Researcher: The target is 50S ribosomal protein L7 from Gemmatimonadota, possibly just one domain of it, and the site is a mostly helical patch of nonpolar residues bordered by charged ones. The binder is an 88-residue minibinder.

Target sequence: MTAVPGKRQGDHPPRAATVRAFLELLGLSRRAGALVSGTHAVRAAVQEGSVHRAILAADAAQGQRGKLIPLLDARRIPYYIGFTREELGAATGRSPVSAVGLTNRALAERAGQLLMSITPESR

Starting binder: SFEEEMLEELSEVLKNERRFRALARFAKGFAKVFGVNQDEVERELKEGKKKGDPERAFRAFRKFEDKVGEEEVEEVLLNFLEKILKEQ

Predicted structure:
């Protein structure tokens, strides 16, 4: 089966620039008091209803993700699995973390837009 | 009101060079994330600082009205201002 994306020009936004923008959003969110970090903090914030989008590190231990994914699914909170623990920690000026949660609606929505650009529709 | 409290805190930040630079860095990052012109945001902030006028400086954040709800912008800004004012 031949994919249709050949109709699109090869001038897609650089994926690296979009990744940088997303990681900058995480740092901005922390400085604005709009980010919780760490599996336990994210879980607690989800239970309180304050998380609008979560990011789970791709290299987080399966037990760490197992504590979050069923809860996120049950609450219908969108989440993305990607980046390393080190990348998430560095983006927020902290040590490596397995998960972060965005607690401001506008920042969470913008994060979702950037994440969609990192994950091309052509798949 | 939130606006009065935010303007009072903004006024305090404008009086301190280190705090102002933190605000400007934050605002430019916010502009970049939402696709608003960073140089225009910084210019509006610098004019407000030069004049000691928090309402003039707040114009930088009004540039986001079409992209972010006014209450969401004020909440984010107020939270940030409170954080940097607590840093001594």
């Amino acid at each position: 089966m031949t994919a249709v994306p050949g109709k699109r020009q090869g001038d897609h936004p650089p994926r690296a620039a979009t990744v940088r923008a997303f990681l900058e959003l995480l740092g901005l969110s922390r400085r604005a008091g709009a980010l919780v970090s760490g599996t336990h903090a994210v879980r607690a914030a989800v239970q309180e209803g304050s998380v609008h989008r979560a990011i789970l590190a791709a290299d987080a231990a399966q037990g760490q993700r197992g504590k979050l994914i069923p809860l996120l699914d049950a609450r219908r909170i969108p989440y993305y699995i990607g980046f390393t623990r080190e990348e998430l920690g560095a983006a927020t000026g902290r040590s490596p973390v397995s998960a972060v949660g965005l607690t401001n609606r506008a920042l969470a929505e913008r994060a979702g837009q950037l994440l969609m650009s990192i994950t091309p529709e052509s798949r | 009101s939130f606006e009065e409290e935010m303007l009072e805190e903004l006024s305090e930040v404008l009086k301190n060079e280190r705090r102002f630079r933190a605000l400007a860095r934050f605002a430019k990052g916010f502009a970049k994330v939402f696709g608003v012109n960073q140089d225009e945001v910084e210019r509006e902030l610098k004019e407000g600082k030069k004049k000691g006028d928090p309402e003039r400086a707040f114009r930088a954040f009004r540039k986001f009205e079409d992209k972010v709800g006014e209450e969401e912008v004020e909440e984010v800004l107020l939270n940030f201002l409170e954080k940097i004012l607590k840093e001594q």

How do they meet?

Modeller: Every structure and binding outcome here is computed, not measured. The binder's second helix lies against target Glu24, Leu25, Leu28, Ala32, Ala106, Leu107 and Arg110, while its fifth reaches target Arg31, Asn104 and Ala106.

Researcher: Each trial mutates the binder, starting from the running best. If Asn79Val+Lys83Arg were made, would predicted binding suffer?

Modeller: Yes, it would. In the fifth helix, Asn79 grazes target Ala32, and Lys83 hydrogen-bonds to the backbone of target Arg31. The variant has no reliable placement, so contacts cannot explain the loss. The starting design stays.

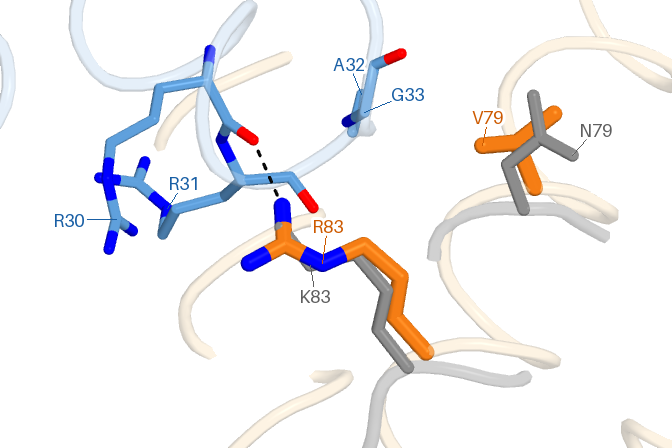
Asn79Val+Lys83Arg near target Arg30, Arg31 and Ala32, with old side chains gray, new ones orange and target residues blue. Only one of the repeated predictions is pictured each time, with dashes for its possible hydrogen bonds; the description keeps to bonds found in a majority of the models.

Researcher: Is modelled binding worse or better with Gly29Ala+Val76Ile?

Modeller: Much better, and this becomes the running best. Ile76 keeps valine's contact with target Asn104 and also reaches Leu107. Ala29, in the second helix, lightly touches target Glu24, Leu28 and Arg31, where glycine only brushed Leu28. The longer isoleucine may fill a nonpolar gap, and alanine may steady the helix, but their shares cannot be separated.

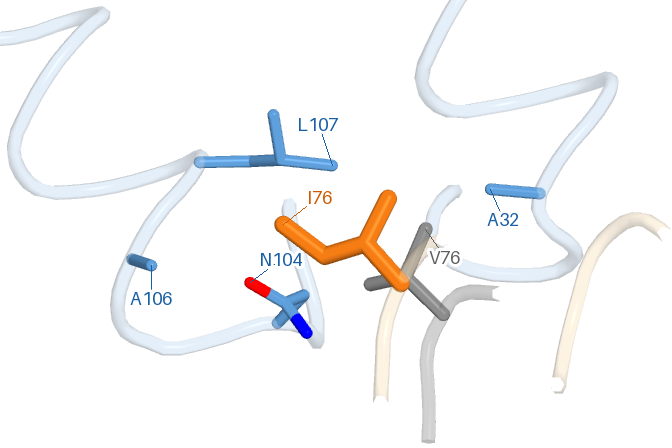
Val76Ile beside target Asn104, Ala106 and Leu107.

Researcher: Does Phe80Met+Lys83Tyr strengthen predicted binding?

Modeller: No, it gets weaker, so neither is kept. Both positions still rest on target Arg31, but binder Phe26 loses that arginine, and binder Lys32 and Val33 stop packing against target Glu24. New contacts elsewhere apparently do not compensate.

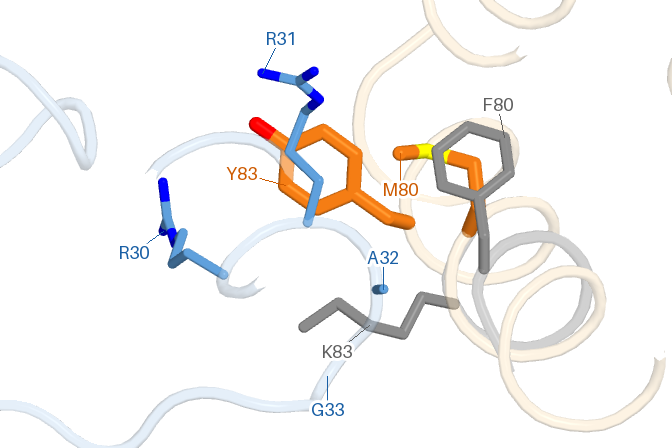
Phe80Met+Lys83Tyr near target Arg30, Arg31 and Ala32.

Researcher: Does Phe26Tyr+Glu75Ala leave the computed affinity intact?

Modeller: No, it drops sharply, and both are discarded. Phe26, in the second helix, covers target Leu28, Arg31 and Ala32, whereas tyrosine keeps only Arg31. Binder Ile76 also loses its partners. Position 75 makes no lasting contact either way, so the added hydroxyl on a greasy surface is the likelier cause.

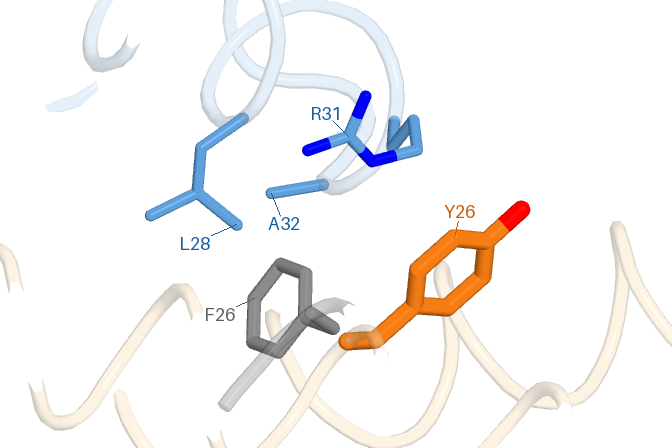
Phe26Tyr with target Leu28, Arg31 and Ala32.

Researcher: Does Glu72Met+Glu75Arg weaken or strengthen binding in the model?

Modeller: It weakens it greatly, so the running best stands. Glu72 sits against target Ala106, but methionine only skims Asn104, and Arg75 finds no steady partner. Binder Phe34 and Ile76 both leave target Leu107. Making the fifth helix more positive may be unhelpful near an arginine-rich site.

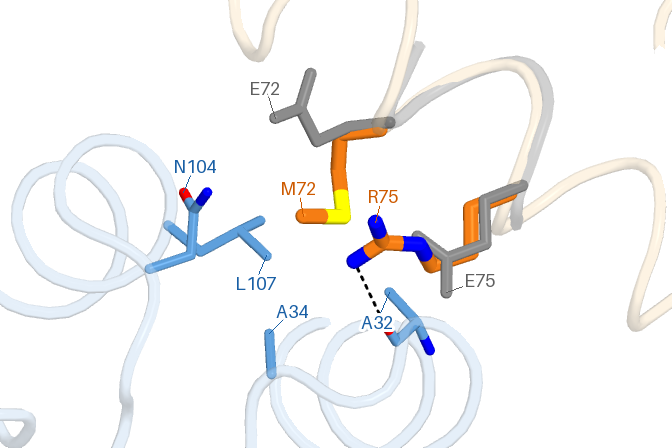
Glu72Met+Glu75Arg near target Asn104 and Leu107, with the old binder overlaid on the new pose.

Researcher: Would predicted binding suffer with Arg25Gly+Phe26Ile?

Modeller: Yes, severely, and the pair is dropped. Arg25 only grazes target Arg31, while Phe26 spans Leu28, Arg31 and Ala32. The variant cannot be placed with confidence. Losing the broad ring could be responsible, as could a glycine loosening the helix.

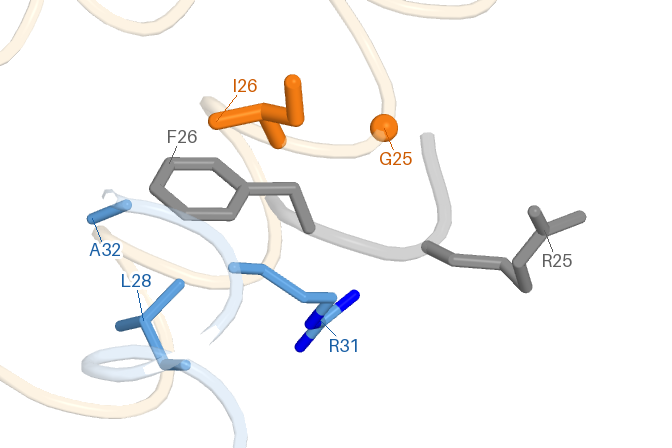
Arg25Gly+Phe26Ile near target Leu28, Arg31 and Ala32.

Researcher: Is binding expected to be worse or better with Phe2Met?

Modeller: Better, and it joins the running best. Neither residue at this first-helix position stays in touch with the target, so the contacts do not explain the gain.

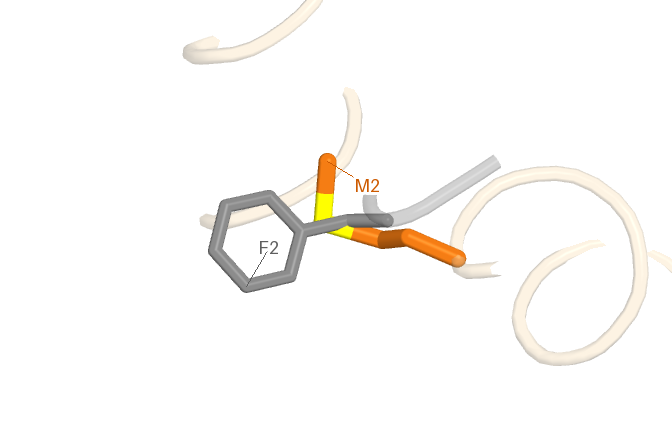
Phe2Met, with no target residue close enough to draw.

Researcher: Does Arg25Lys+Phe34Met strengthen modelled binding?

Modeller: No, it becomes far weaker, and neither is retained. Phe34, in the second helix, lies on target Leu107 and Arg110, but methionine holds only Arg110. Lys25 stays positive and marginally touches target Arg31, which binder Phe26 loses. A flexible chain probably covers the leucine less well than a ring.

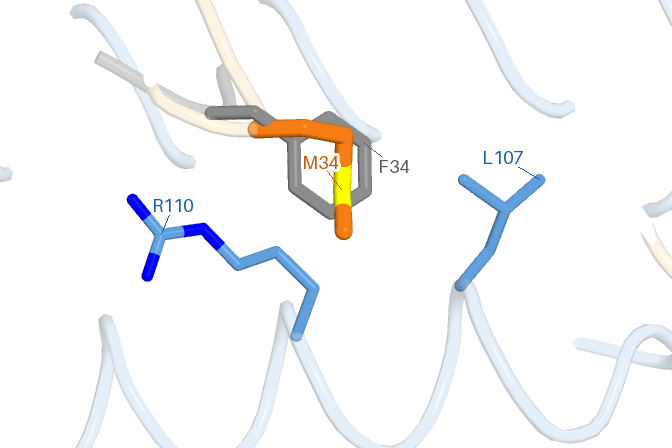
Phe34Met with target Leu107 and Arg110.

Researcher: Does Val33Arg leave predicted affinity intact?

Modeller: No, it falls steeply, so valine stays. Val33 nestles against target Glu24 and Leu25, with a backbone hydrogen bond to Arg110. The variant's position is uncertain, but a long, positive side chain plausibly fits badly between a leucine and another arginine.

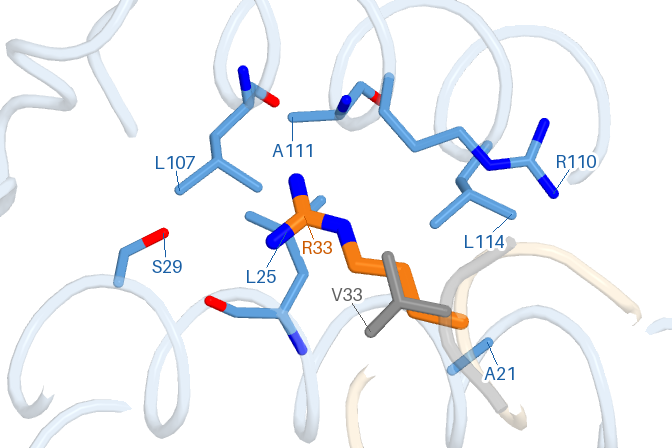
Val33Arg, overlaid on the earlier pose, among target Ala21, Leu25, Leu107 and Arg110.

Researcher: Does Phe30Ile+Val33Thr weaken or strengthen computed binding?

Modeller: It weakens it substantially, and both are set aside. Ile30 still meets target Leu28, as phenylalanine does. Thr33 keeps the hydrogen bond to Arg110 but trades Glu24 and Leu25 for Leu28. A smaller residue at 30 and a more polar one at 33 could each reduce nonpolar burial.

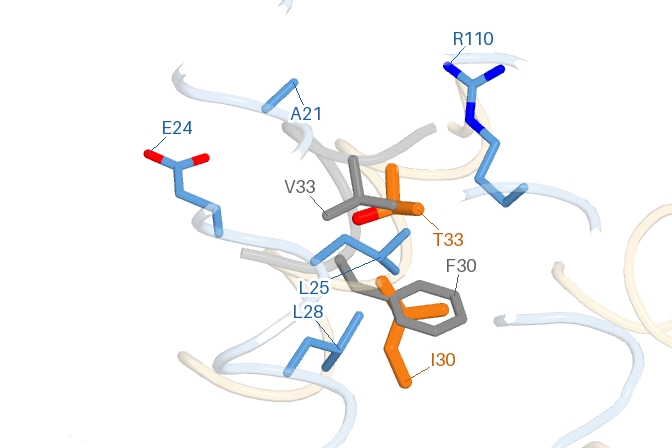
Phe30Ile+Val33Thr near target Glu24, Leu25, Leu28 and Arg110.

Researcher: If Lys32Arg+Gly48Ala were made, would modelled binding suffer?

Modeller: Yes, so the running best is unchanged. Arg32 preserves lysine's packing and salt bridge with target Glu24, and position 48, in the third helix, has no stable target contact either way. The contacts leave this loss unexplained.

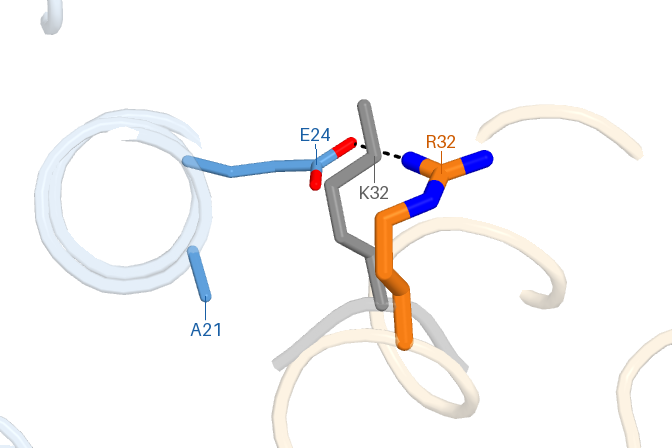
Lys32Arg beside target Ala21 and Glu24.

Researcher: Is predicted binding worse or better with Arg25Gln+Phe30Pro?

Modeller: Much worse, and neither goes forward. Glutamine removes a positive charge near target Arg31, while proline replaces the ring resting on Leu28. No dependable pose emerges. Proline lacks the backbone hydrogen a helix needs, so it probably distorts the second helix.

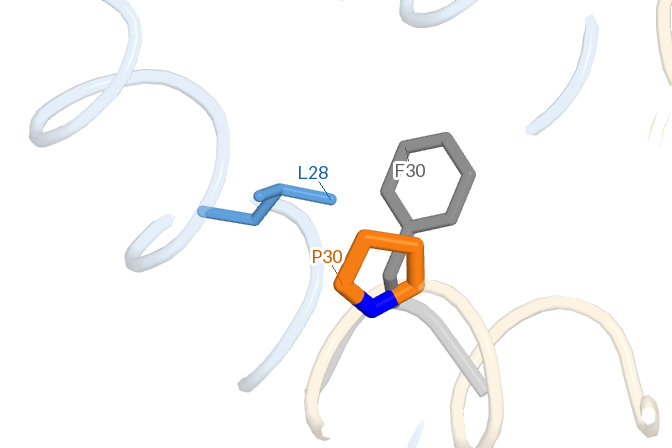
Phe30Pro next to target Leu28.

Researcher: Does Phe30Met+Ile76Val strengthen binding in the model?

Modeller: No, it is far weaker, and the pair is left behind. Met30 still contacts target Leu28, but Val76 loses Leu107 and hardly reaches Asn104. Binder Lys32 also loses its salt bridge to target Glu24. This fits a preference for isoleucine's reach, though methionine may contribute.

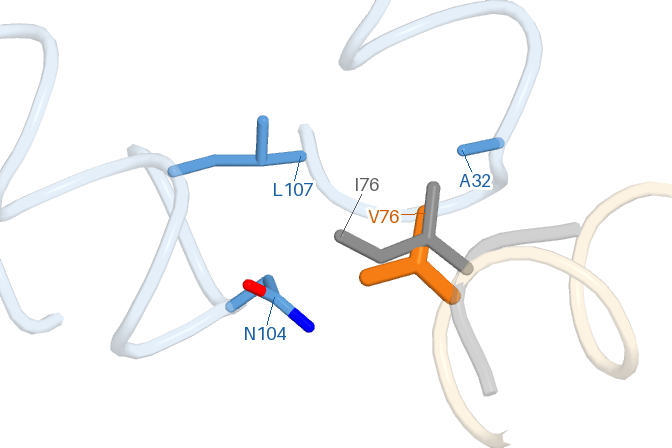
Ile76Val with target Ala32, Asn104 and Leu107.

Researcher: Does Phe26Trp+Val33Gly leave the expected affinity intact?

Modeller: No, it drops heavily, so neither stays. The variant has no trustworthy pose. Tryptophan may be too bulky for Phe26's place over target Leu28, Arg31 and Ala32, and glycine removes the side chain that meets Glu24 and Leu25.

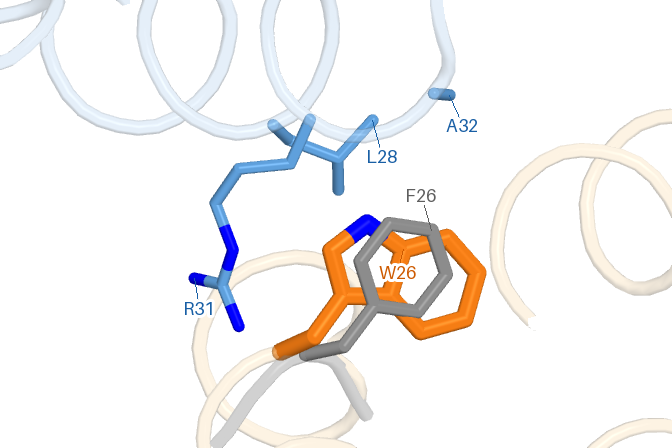
Phe26Trp, overlaid on the earlier pose, by target Leu28, Arg31 and Ala32.

Researcher: Does Val68Ile+Asn79Gly weaken or strengthen predicted binding?

Modeller: It strengthens it, giving a new running best. Ile68, in a loop, brushes target Ala106 just as valine does. Gly79 lightly touches target Arg31 as well as asparagine's partner, Ala32. Removing the side chain might let the helix settle closer, but such faint contacts credit neither mutation.

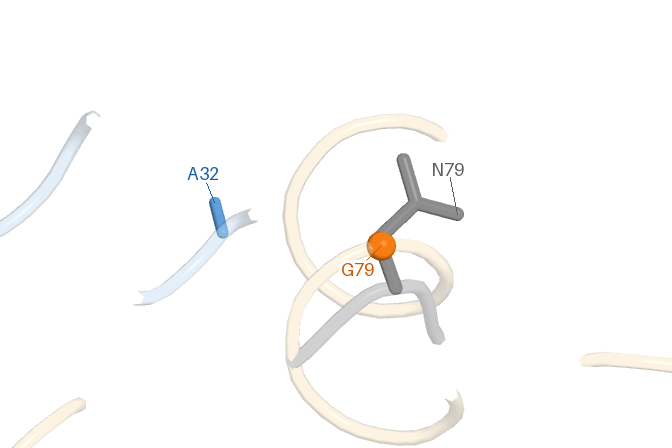
Asn79Gly beside target Ala32.

Researcher: Would computed binding suffer with Val33Leu+Gly79Leu?

Modeller: Yes, badly, and both are rejected. Leu33 keeps target Leu25 and reaches Ala21, but loses Glu24 and the backbone bond to Arg110. Leu79 leans on target Asn104 instead of skimming Arg31 and Ala32. The extra bulk may shift the binder out of its seat.

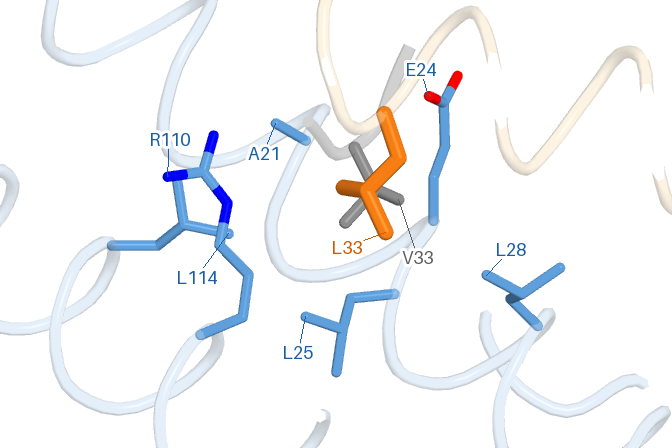
Val33Leu among target Ala21, Glu24, Leu25 and Arg110.

Researcher: Is modelled binding worse or better with Glu72Phe+Phe80Tyr?

Modeller: Far worse, so the running best holds. Position 72 still meets target Ala106, position 80 still meets Arg31, and binder Glu75 even gains a hydrogen bond to target Asn104. The contacts do not account for the decline.

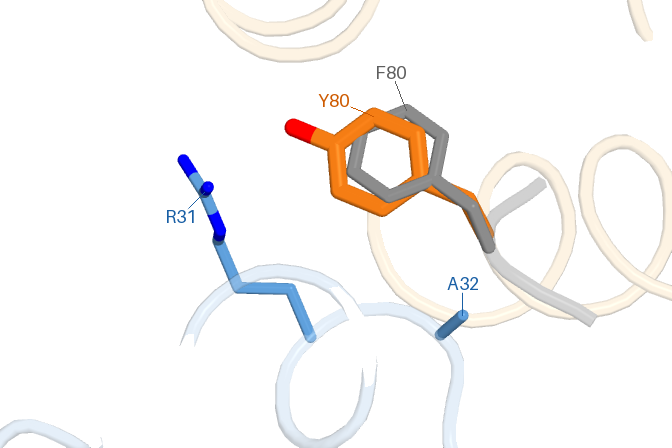
Phe80Tyr with target Arg31 and Ala32.

Researcher: Does Glu9Leu strengthen predicted binding?

Modeller: No, it stays about the same, and glutamate is retained. This first-helix position has no persistent target contact with either residue, which fits the indifference.

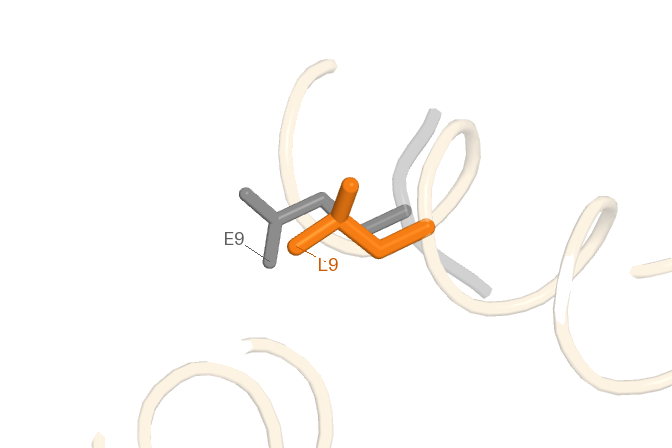
Glu9Leu, with no target residue near enough to show.

Researcher: Does Phe34Glu+Ile76Val leave computed affinity intact?

Modeller: No, it falls a long way, and neither is adopted. Glu34 forms a salt bridge with target Arg110 but gives up Leu107, and binder Val33 loses its backbone bond to Arg110. Val76 keeps target Leu107 but loses Asn104. The charge pair seems a poor exchange for the lost packing.

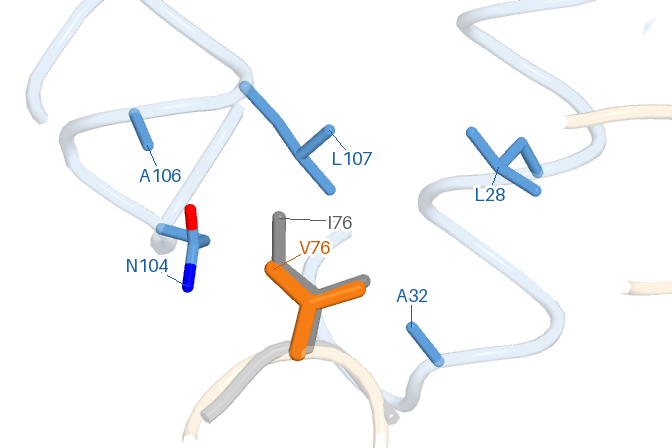
Ile76Val near target Ala32, Asn104 and Leu107.

Researcher: Which design is best overall?

Modeller: The one carrying Phe2Met+Gly29Ala+Val68Ile+Val76Ile+Asn79Gly. It is predicted to bind far better than the start, with a confidently modelled interface.

Final binder: SMEEEMLEELSEVLKNERRFRALARFAKAFAKVFGVNQDEVERELKEGKKKGDPERAFRAFRKFEDKIGEEEVEEILLGFLEKILKEQ

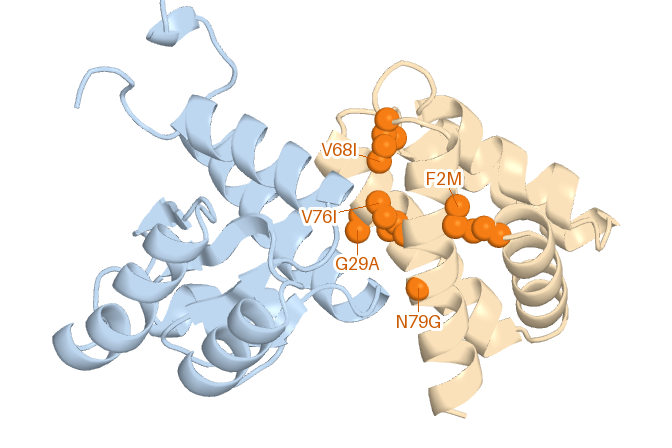
The final complex, with the target pale blue, the binder pale orange and side chains that differ from the start as orange spheres.

Researcher: What does this target want from a binder?

Modeller: The predictions favor a closely fitted nonpolar face, though most mutations come in pairs, so individual preferences are inferred. On the second helix, that means phenylalanine at 26 over target Leu28, Arg31 and Ala32, at 30 against Leu28, and at 34 across Leu107 and Arg110. Position 33 suits a compact valine against target Glu24 and Leu25, its backbone bonded to Arg110, with binder Lys32 beside target Glu24.

On the fifth helix, they favor Ile76 reaching target Asn104 and Leu107, Glu72 on target Ala106, Phe80 on target Arg31, and Lys83 bonded to the backbone of target Arg30. Small residues suit binder positions 29 and 79. The predictions argue against replacing those phenylalanines, putting charge, polarity or bulk at 33, placing proline in the second helix, or trading nonpolar packing for a salt bridge.